Interface edits in a nanobody designed against a dihydrofolate reductase

The starting design was a 121-residue nanobody (VHH), modelled against several strands and an adjoining helix and loop of a dihydrofolate reductase from a marine sediment metagenome. All structures and outcomes described here were predicted by a model, and none was measured in an experiment.

Target sequence: MIVAVDHTGGYANGVTIPWSFEADLKHFKKVTAGNACIMGRKTYDDIANKRREQKPNFRVLLPYRTSYVISKSITEAQGAEVFPNVSAVLETLPNNNQEIYLLGGSRMWIQYLNRAKQIWMTIVPGKYKTNKKFPIEFMKDYEIVEGHKEETDQGELMFVRYVRKVTYYTIQVLDPTARKHLVEHFKERLIKTDSQGITFVEPQKGELKYVKRFGITKRQGLAIE

Starting nanobody sequence: QVQLVESGGGSVQAGGSLRLSCAASGYTDTIIDTAWFRQAPGKGDERVAVINTGDGSTNYADSVKGRFTISQDNAKNTVYLQMNSLKPEDTALYYCASFTVDINGGPNLNWGQGTQVTVSS

This is the structural model for those sequences.
Amino acid sequence: MIVAVDHTGGYANGVTIPWSFEADLKHFKKVTAGNACIMGRKTYDDIANKRREQKPNFRVLLPYRTSYVISKSITEAQGAEVFPNVSAVLETLPNNNQEIYLLGGSRMWIQYLNRAKQIWMTIVPGKYKTNKKFPIEFMKDYEIVEGHKEETDQGELMFVRYVRKVTYYTIQVLDPTARKHLVEHFKERLIKTDSQGITFVEPQKGELKYVKRFGITKRQGLAIE
Amino acid sequence: QVQLVESGGGSVQAGGSLRLSCAASGYTDTIIDTAWFRQAPGKGDERVAVINTGDGSTNYADSVKGRFTISQDNAKNTVYLQMNSLKPEDTALYYCASFTVDINGGPNLNWGQGTQVTVSS
């Protein structure tokens, strides 16, 4: 996830972002370049309107990035591909280590805060009139890994990176048939399969009791290490 | 609003110990977590340790795990970093940072000025 907020925790007023900081735009470009960006319709409209002011016939919404718009009401978006939901985008993305950035807004934040690997947050100077707030309470499930400030002629910006806290569970499954069955069972919760065993996250109710017979090793860690 | 002051830095020989303090003052804001960072000459910043102020949970960089201990004294609004078995590679400017939320839900990231730690071989 990548977001800019003011000192009230606000990120938008209706469909518009009420600020524009060059240092934040440069940071956003640096972090997201070469990667996929997924956004809601309102976020798309704000970016696209600003992009058209400079280049009305743009073919790519965000240069050097692939943009995906979540909407059920439109079929086309200039410089982006339209999908009904985030899961549909994820199914079409190549399996090639490309990062996927969620640009918001509120529904996307709430839906993915327990599944995102990291949050890139910019805190912009001042307090703006905003009616869209970032769900700051989820920061307790994340851990600060980077932070710095930048003085500009527009004020002091703060750049923070948070990474989600996770517990990794590893089981050693020697039987090849049981191993294959468990790998298929974990699906998206599967982290890796190697000589140390099957590593997964987010155990379901009763699941640890079921797999206990394989020996469970657990480790506290971060979603990005 | 929250002000952080580090202390306890200095020079020590390899294998020695130091205890750093991060004293918080002027707080009307809720402190979510406090982290120790270090900046070695010619290197980027490294998050060394973190403590969640509410539940007291901690985490450490692999480079210091087993040697460093972060703790808090809520009565004194102070976070400590106990550094044992110090190595020359631990030489850095150590500073604390706190992520805070004000009464209205407004976020801030507060830094101290830092305290120098120098470890001689």

Residues were numbered sequentially along each chain, without an antibody numbering scheme. In the binder's CDR3, F99 lay against target I136, M139 and Y162, L109 against V160, and P107 hydrogen-bonded through its backbone to target H7. In CDR2, V50 and N59 met target E143, which also formed a salt bridge with binder R47. Framework residues F37 and W111 rested on the target's strands, around I144 and M158 respectively. This design was the initial baseline, the running best from which each candidate was made and against which it was judged.

D33V/S57E/G106M/L109T was predicted to be strongly deleterious. Of the binder residues replaced, only L109 had made a substantial contact, with target V160. Threonine may have offered too little nonpolar surface there, but the candidate could not be placed reliably, and no single edit could be blamed.

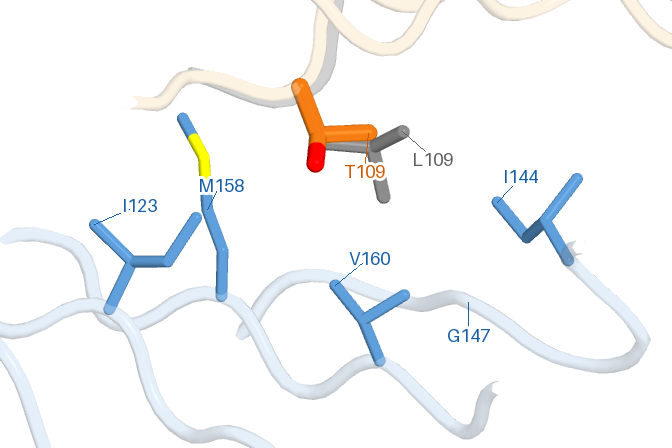
L109T overlaid on the baseline pose near target I123, I144, M158 and V160, with the old side chain gray, the new one orange and target residues blue. In every panel, a dashed line is a polar contact in that particular model; the text counts only contacts that most of the models share.

T100S/N104Y was expected to hurt binding. Binder T100 had no consistent partner, and N104 had only grazed target T8. The model found no dependable pose for the candidate, and these sparse contacts did not explain the decline.

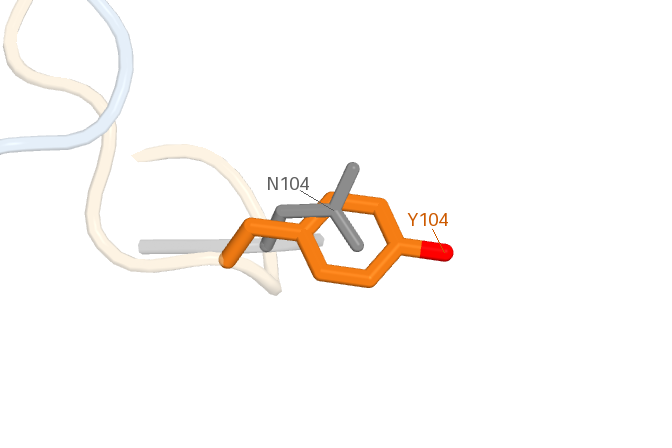
N104Y, with no target residue near enough to be drawn.

T30S/F99L was much more likely to bind, by the model, and became the baseline. Binder position 30 made no lasting contact before or after. Leucine at 99 kept target I136 and M139 but gave up Y162, and the nanobody shifted. Binder A35, F37 and D45 gained packing against target I144, M158 and H148 respectively, while binder P107, L109 and W111 lost theirs against G9, V160 and G147. The smaller hydrophobic side chain may have let the binder settle better along the strands, although F99L was never tested alone.

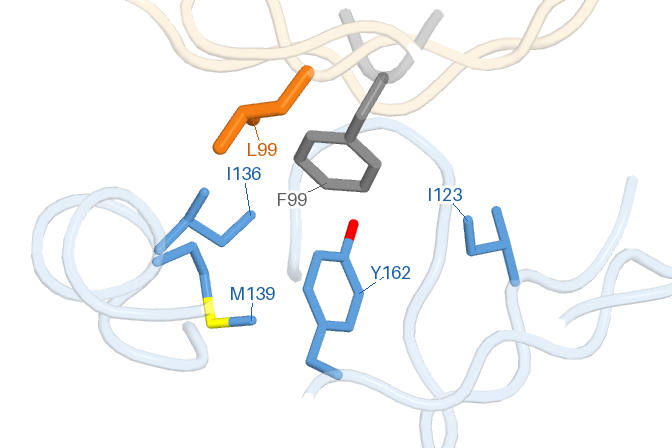
F99L beside target I123, I136, M139 and Y162.

With N52H/N110F, a far weaker binder was expected. Histidine preserved the hydrogen bond from binder position 52 to target E143 and added packing on E143 and K165, whereas phenylalanine lost the hydrogen bond from binder N110 to target H7. Despite some gains in CDR3, the salt bridge from binder D55 to target K165 disappeared, as did the hydrogen bond from binder D45 to the backbone of target K149. The polar losses plausibly outweighed the new contacts.

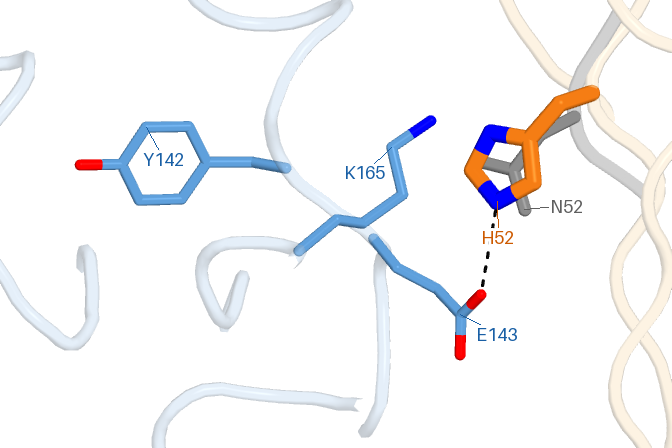
N52H beside target Y142, E143 and K165.

V50N/S57D made predicted binding much less likely. Binder V50 had rested against target E143, while S57 had no regular contact. No trustworthy pose emerged, so the cause remained conjectural: the valine's packing may have been missed, or an added negative charge may have been unwelcome near the glutamate.

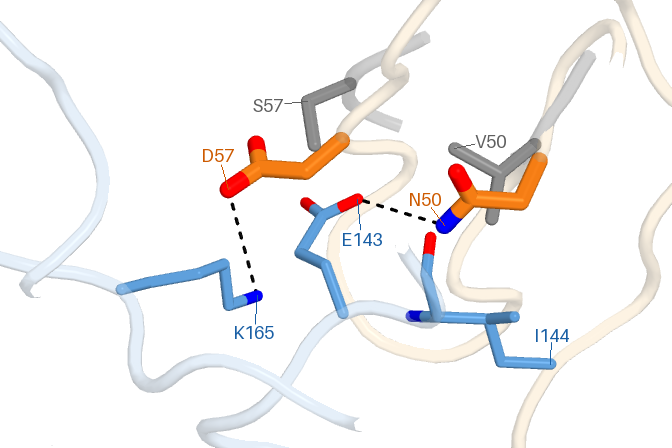
V50N/S57D near target E143, I144 and K165.

L99W/L109T was expected to hurt severely. In the baseline, binder L99 lay on target I136 and M139, and L109 now lay on I123 and I136 while hydrogen-bonding through its backbone to H7. The candidate's placement was uncertain. Tryptophan may have been too bulky for this nonpolar patch, or threonine too small and polar to cover it.

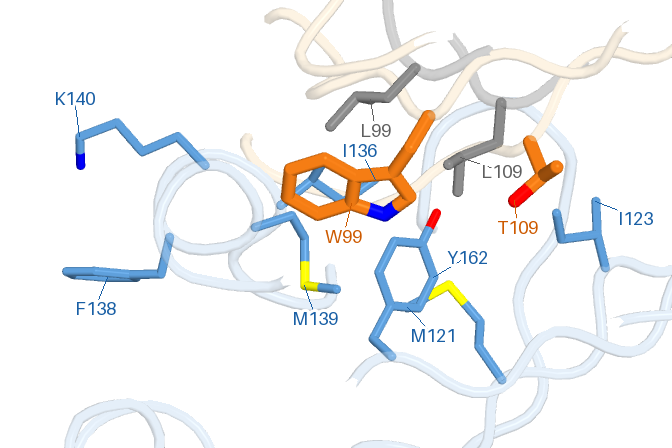
L99W/L109T overlaid on the baseline pose near target I123, I136, M139 and Y162.

For A35Q/N59K, the predicted effect was strongly deleterious. Binder A35 had touched target I144, and N59 had hydrogen-bonded to E143. Lysine could in principle pair with that glutamate, so crowding by glutamine in the space of an alanine was a reasonable suspicion, though there was no reliable pose to confirm it.

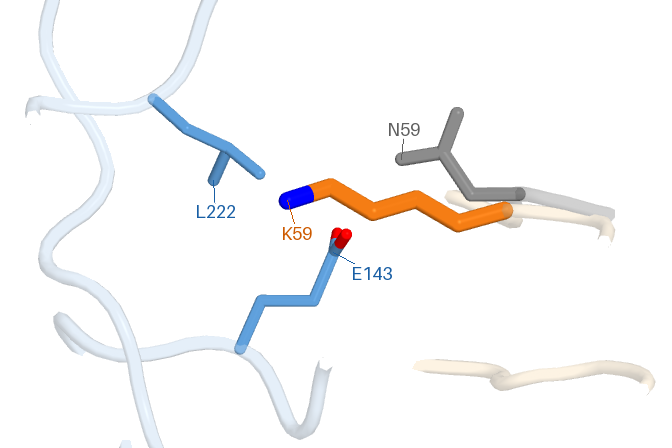
N59K overlaid on the baseline pose near target E143 and L222.

N52D/L109K was far less likely to bind, according to the model, which could not position it with confidence. Aspartate put a negative charge where binder N52 had hydrogen-bonded to the acidic target E143. Lysine put a positive charge where binder L109 had covered target I123 and I136. Either mismatch could have been costly.

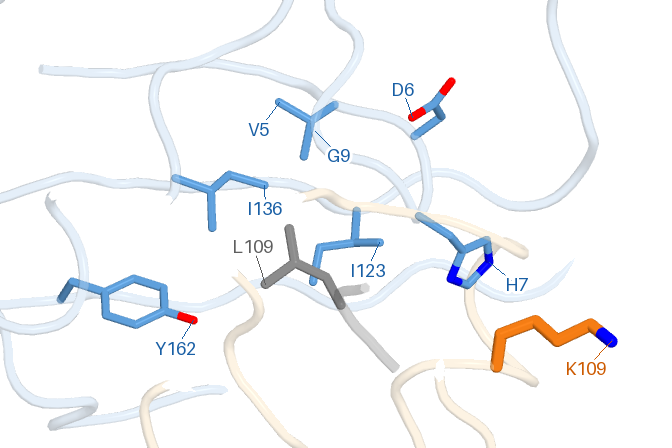
L109K overlaid on the baseline pose near target H7, G9, I123 and I136.

D33L/L99F/L109R/N110F was expected to be a much weaker binder, and its pose was unresolved. Binder D33 had only brushed the target, and L99F restored the starting residue next to target I136 and M139. Arginine at 109 brought charge to a hydrophobic contact, while phenylalanine at 110 lacked the polar side chain that could bond to target H7. These possible costs could not be separated.

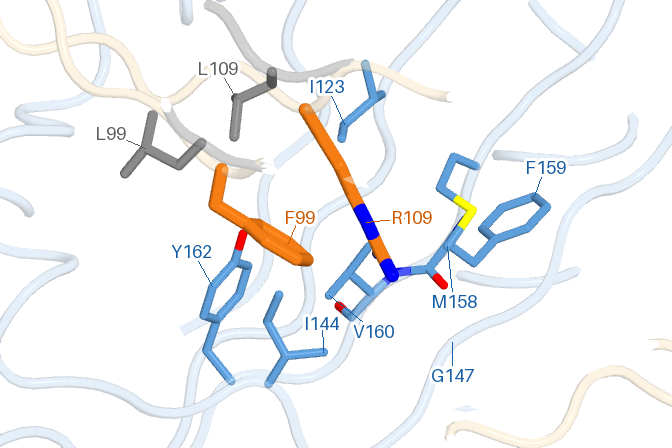
L99F/L109R overlaid on the baseline pose near target I123, I144, M158, V160 and Y162.

The model predicted N52Y/N59V to be highly deleterious. Both binder asparagines had hydrogen-bonded to target E143. Valine has no side-chain donor, and tyrosine holds its hydroxyl much farther out, so the bonding around the glutamate may have been disrupted. The new contacts could not be established.

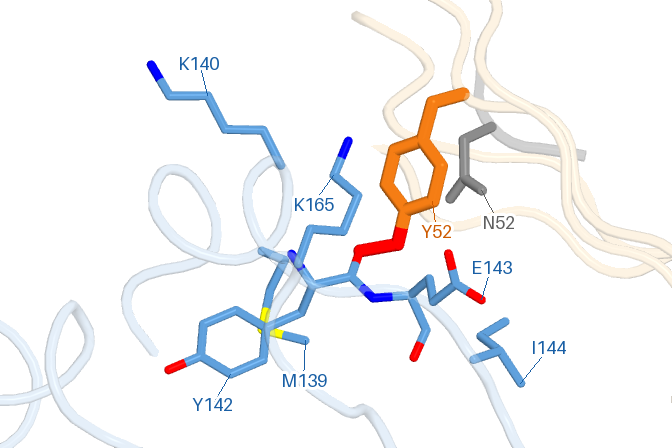
N52Y near target Y142, E143, I144 and K165.

N59R/I103G was predicted to be beneficial and was carried forward as the baseline. Arginine at binder position 59 replaced the hydrogen bond to target E143 with a salt bridge and also reached L222. Position 103 had no persistent contact in either form. Elsewhere, binder P107 gained target E137, and L99 lost I136. Charge pairing offered a plausible explanation, but glycine might also have helped by changing the flexibility of CDR3.

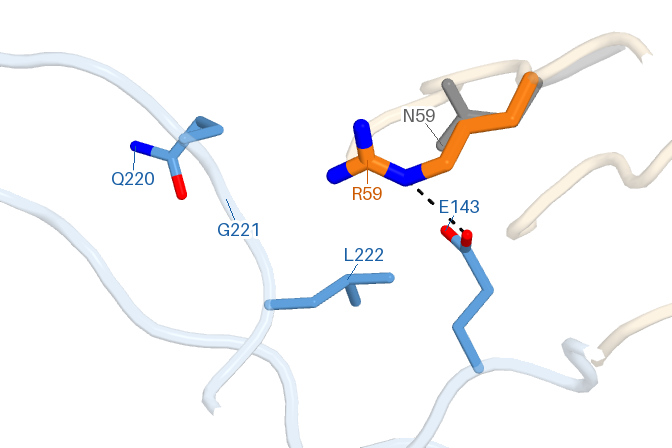
N59R beside target E143, Q220, G221 and L222.

D33H/R59N/N108H/L109Y was expected to be a stronger binder, and all four edits entered the baseline. Where binder D33 had scarcely reached the target, histidine packed against M139, I144 and Y162 and hydrogen-bonded to the backbone of Y142. Binder Y109 retained the backbone bonding to target H7 and the packing on I123, exchanging I136 for G9 and M121, while binder L99 recovered I136. N59 returned to hydrogen-bonding with target E143, position 108 stayed peripheral, and P107 lost target E137. Fuller coverage by the rings at 33 and 109 probably contributed, but whether the reversion at 59 helped or hurt was unknown.

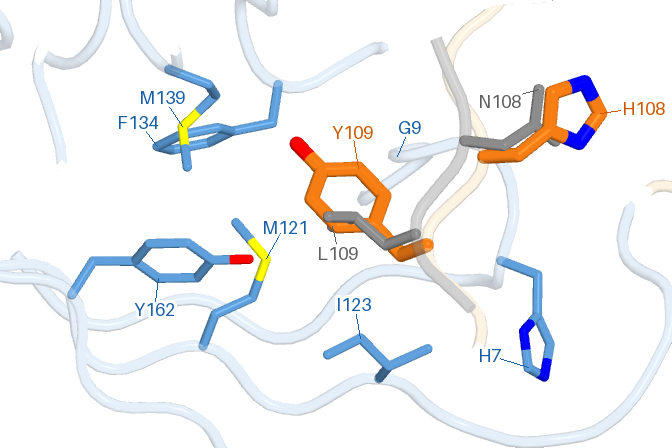
N108H/L109Y near target H7, G9, M121 and I123.

A large loss of predicted binding followed N52H/L99R. Binder N52 had engaged target E143 and K165, and L99 had covered I136 and M139. Burying arginine among those nonpolar residues was probably unfavorable. However, the candidate had no credible pose, and N52H had also appeared in an earlier deleterious pair.

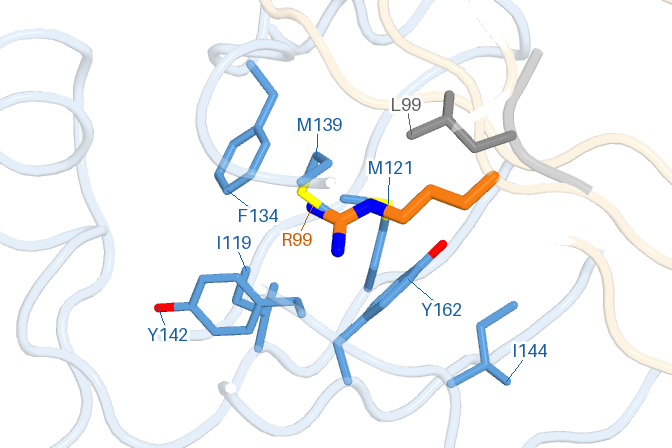
L99R overlaid on the baseline pose near target M121, F134, M139 and Y162.

D55Y/A97Y was predicted to be roughly neutral and was not retained. Binder A97 had only skimmed target I144 and M158, whereas tyrosine packed against both, as well as I123, V160 and Y162, and hydrogen-bonded to Y162. Tyrosine at binder position 55 forfeited the salt bridge to target K165, and N52 also lost its packing there. The gain and loss may have cancelled.

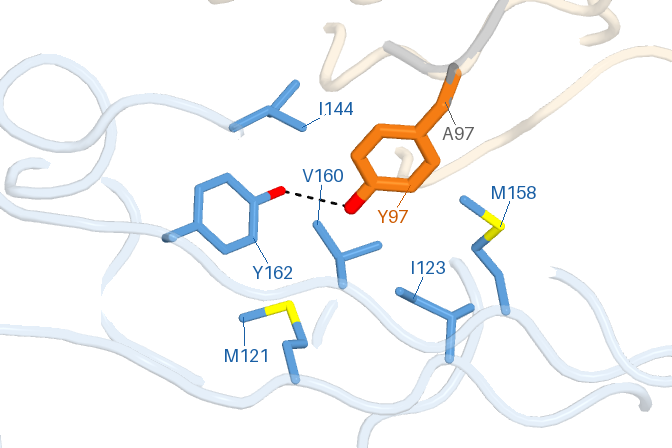
A97Y among target M121, I123, I144, M158, V160 and Y162.

The best design overall carried T30S/D33H/F99L/I103G/N108H/L109Y and was predicted to be much more likely to bind than the start, with a confidently modelled interface.

Final nanobody sequence: QVQLVESGGGSVQAGGSLRLSCAASGYTDSIIHTAWFRQAPGKGDERVAVINTGDGSTNYADSVKGRFTISQDNAKNTVYLQMNSLKPEDTALYYCASLTVDGNGGPHYNWGQGTQVTVSS

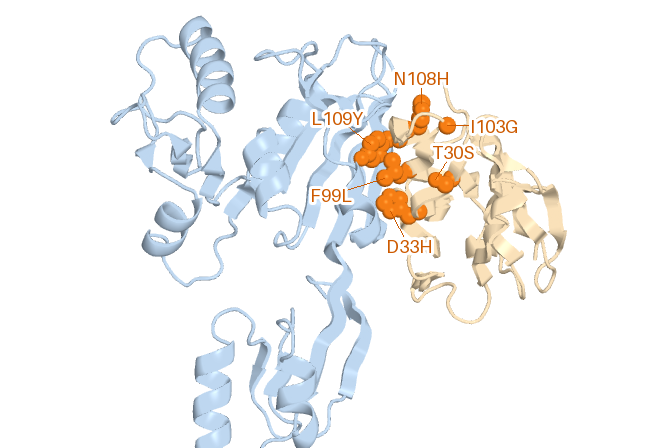
The final complex, with the target pale blue, the binder pale orange and side chains that differ from the start shown as orange spheres.

Taken together, the predictions favored uncharged side chains of suitable size over the target's nonpolar surface. These were leucine at binder position 99 against I136 and M139, histidine at 33 against M139, I144 and Y162, and tyrosine at 109 against M121 and I123. Binder A35, F37, Y95 and W111 extended this packing along the target's strands. The predictions also favored complementary polar groups: binder R47, N52 and either asparagine or arginine at 59 around target E143, binder D55 opposite K165, and binder N110 at H7. They disfavored candidates that put charge at 99 or 109, tryptophan at 99, threonine at 109 or glutamine at 35, as well as those that added acidic residues near target E143 or replaced the asparagines bonding to E143 and H7 with hydrophobic residues. Because every candidate combined several edits, each preference for a single position remained an inference.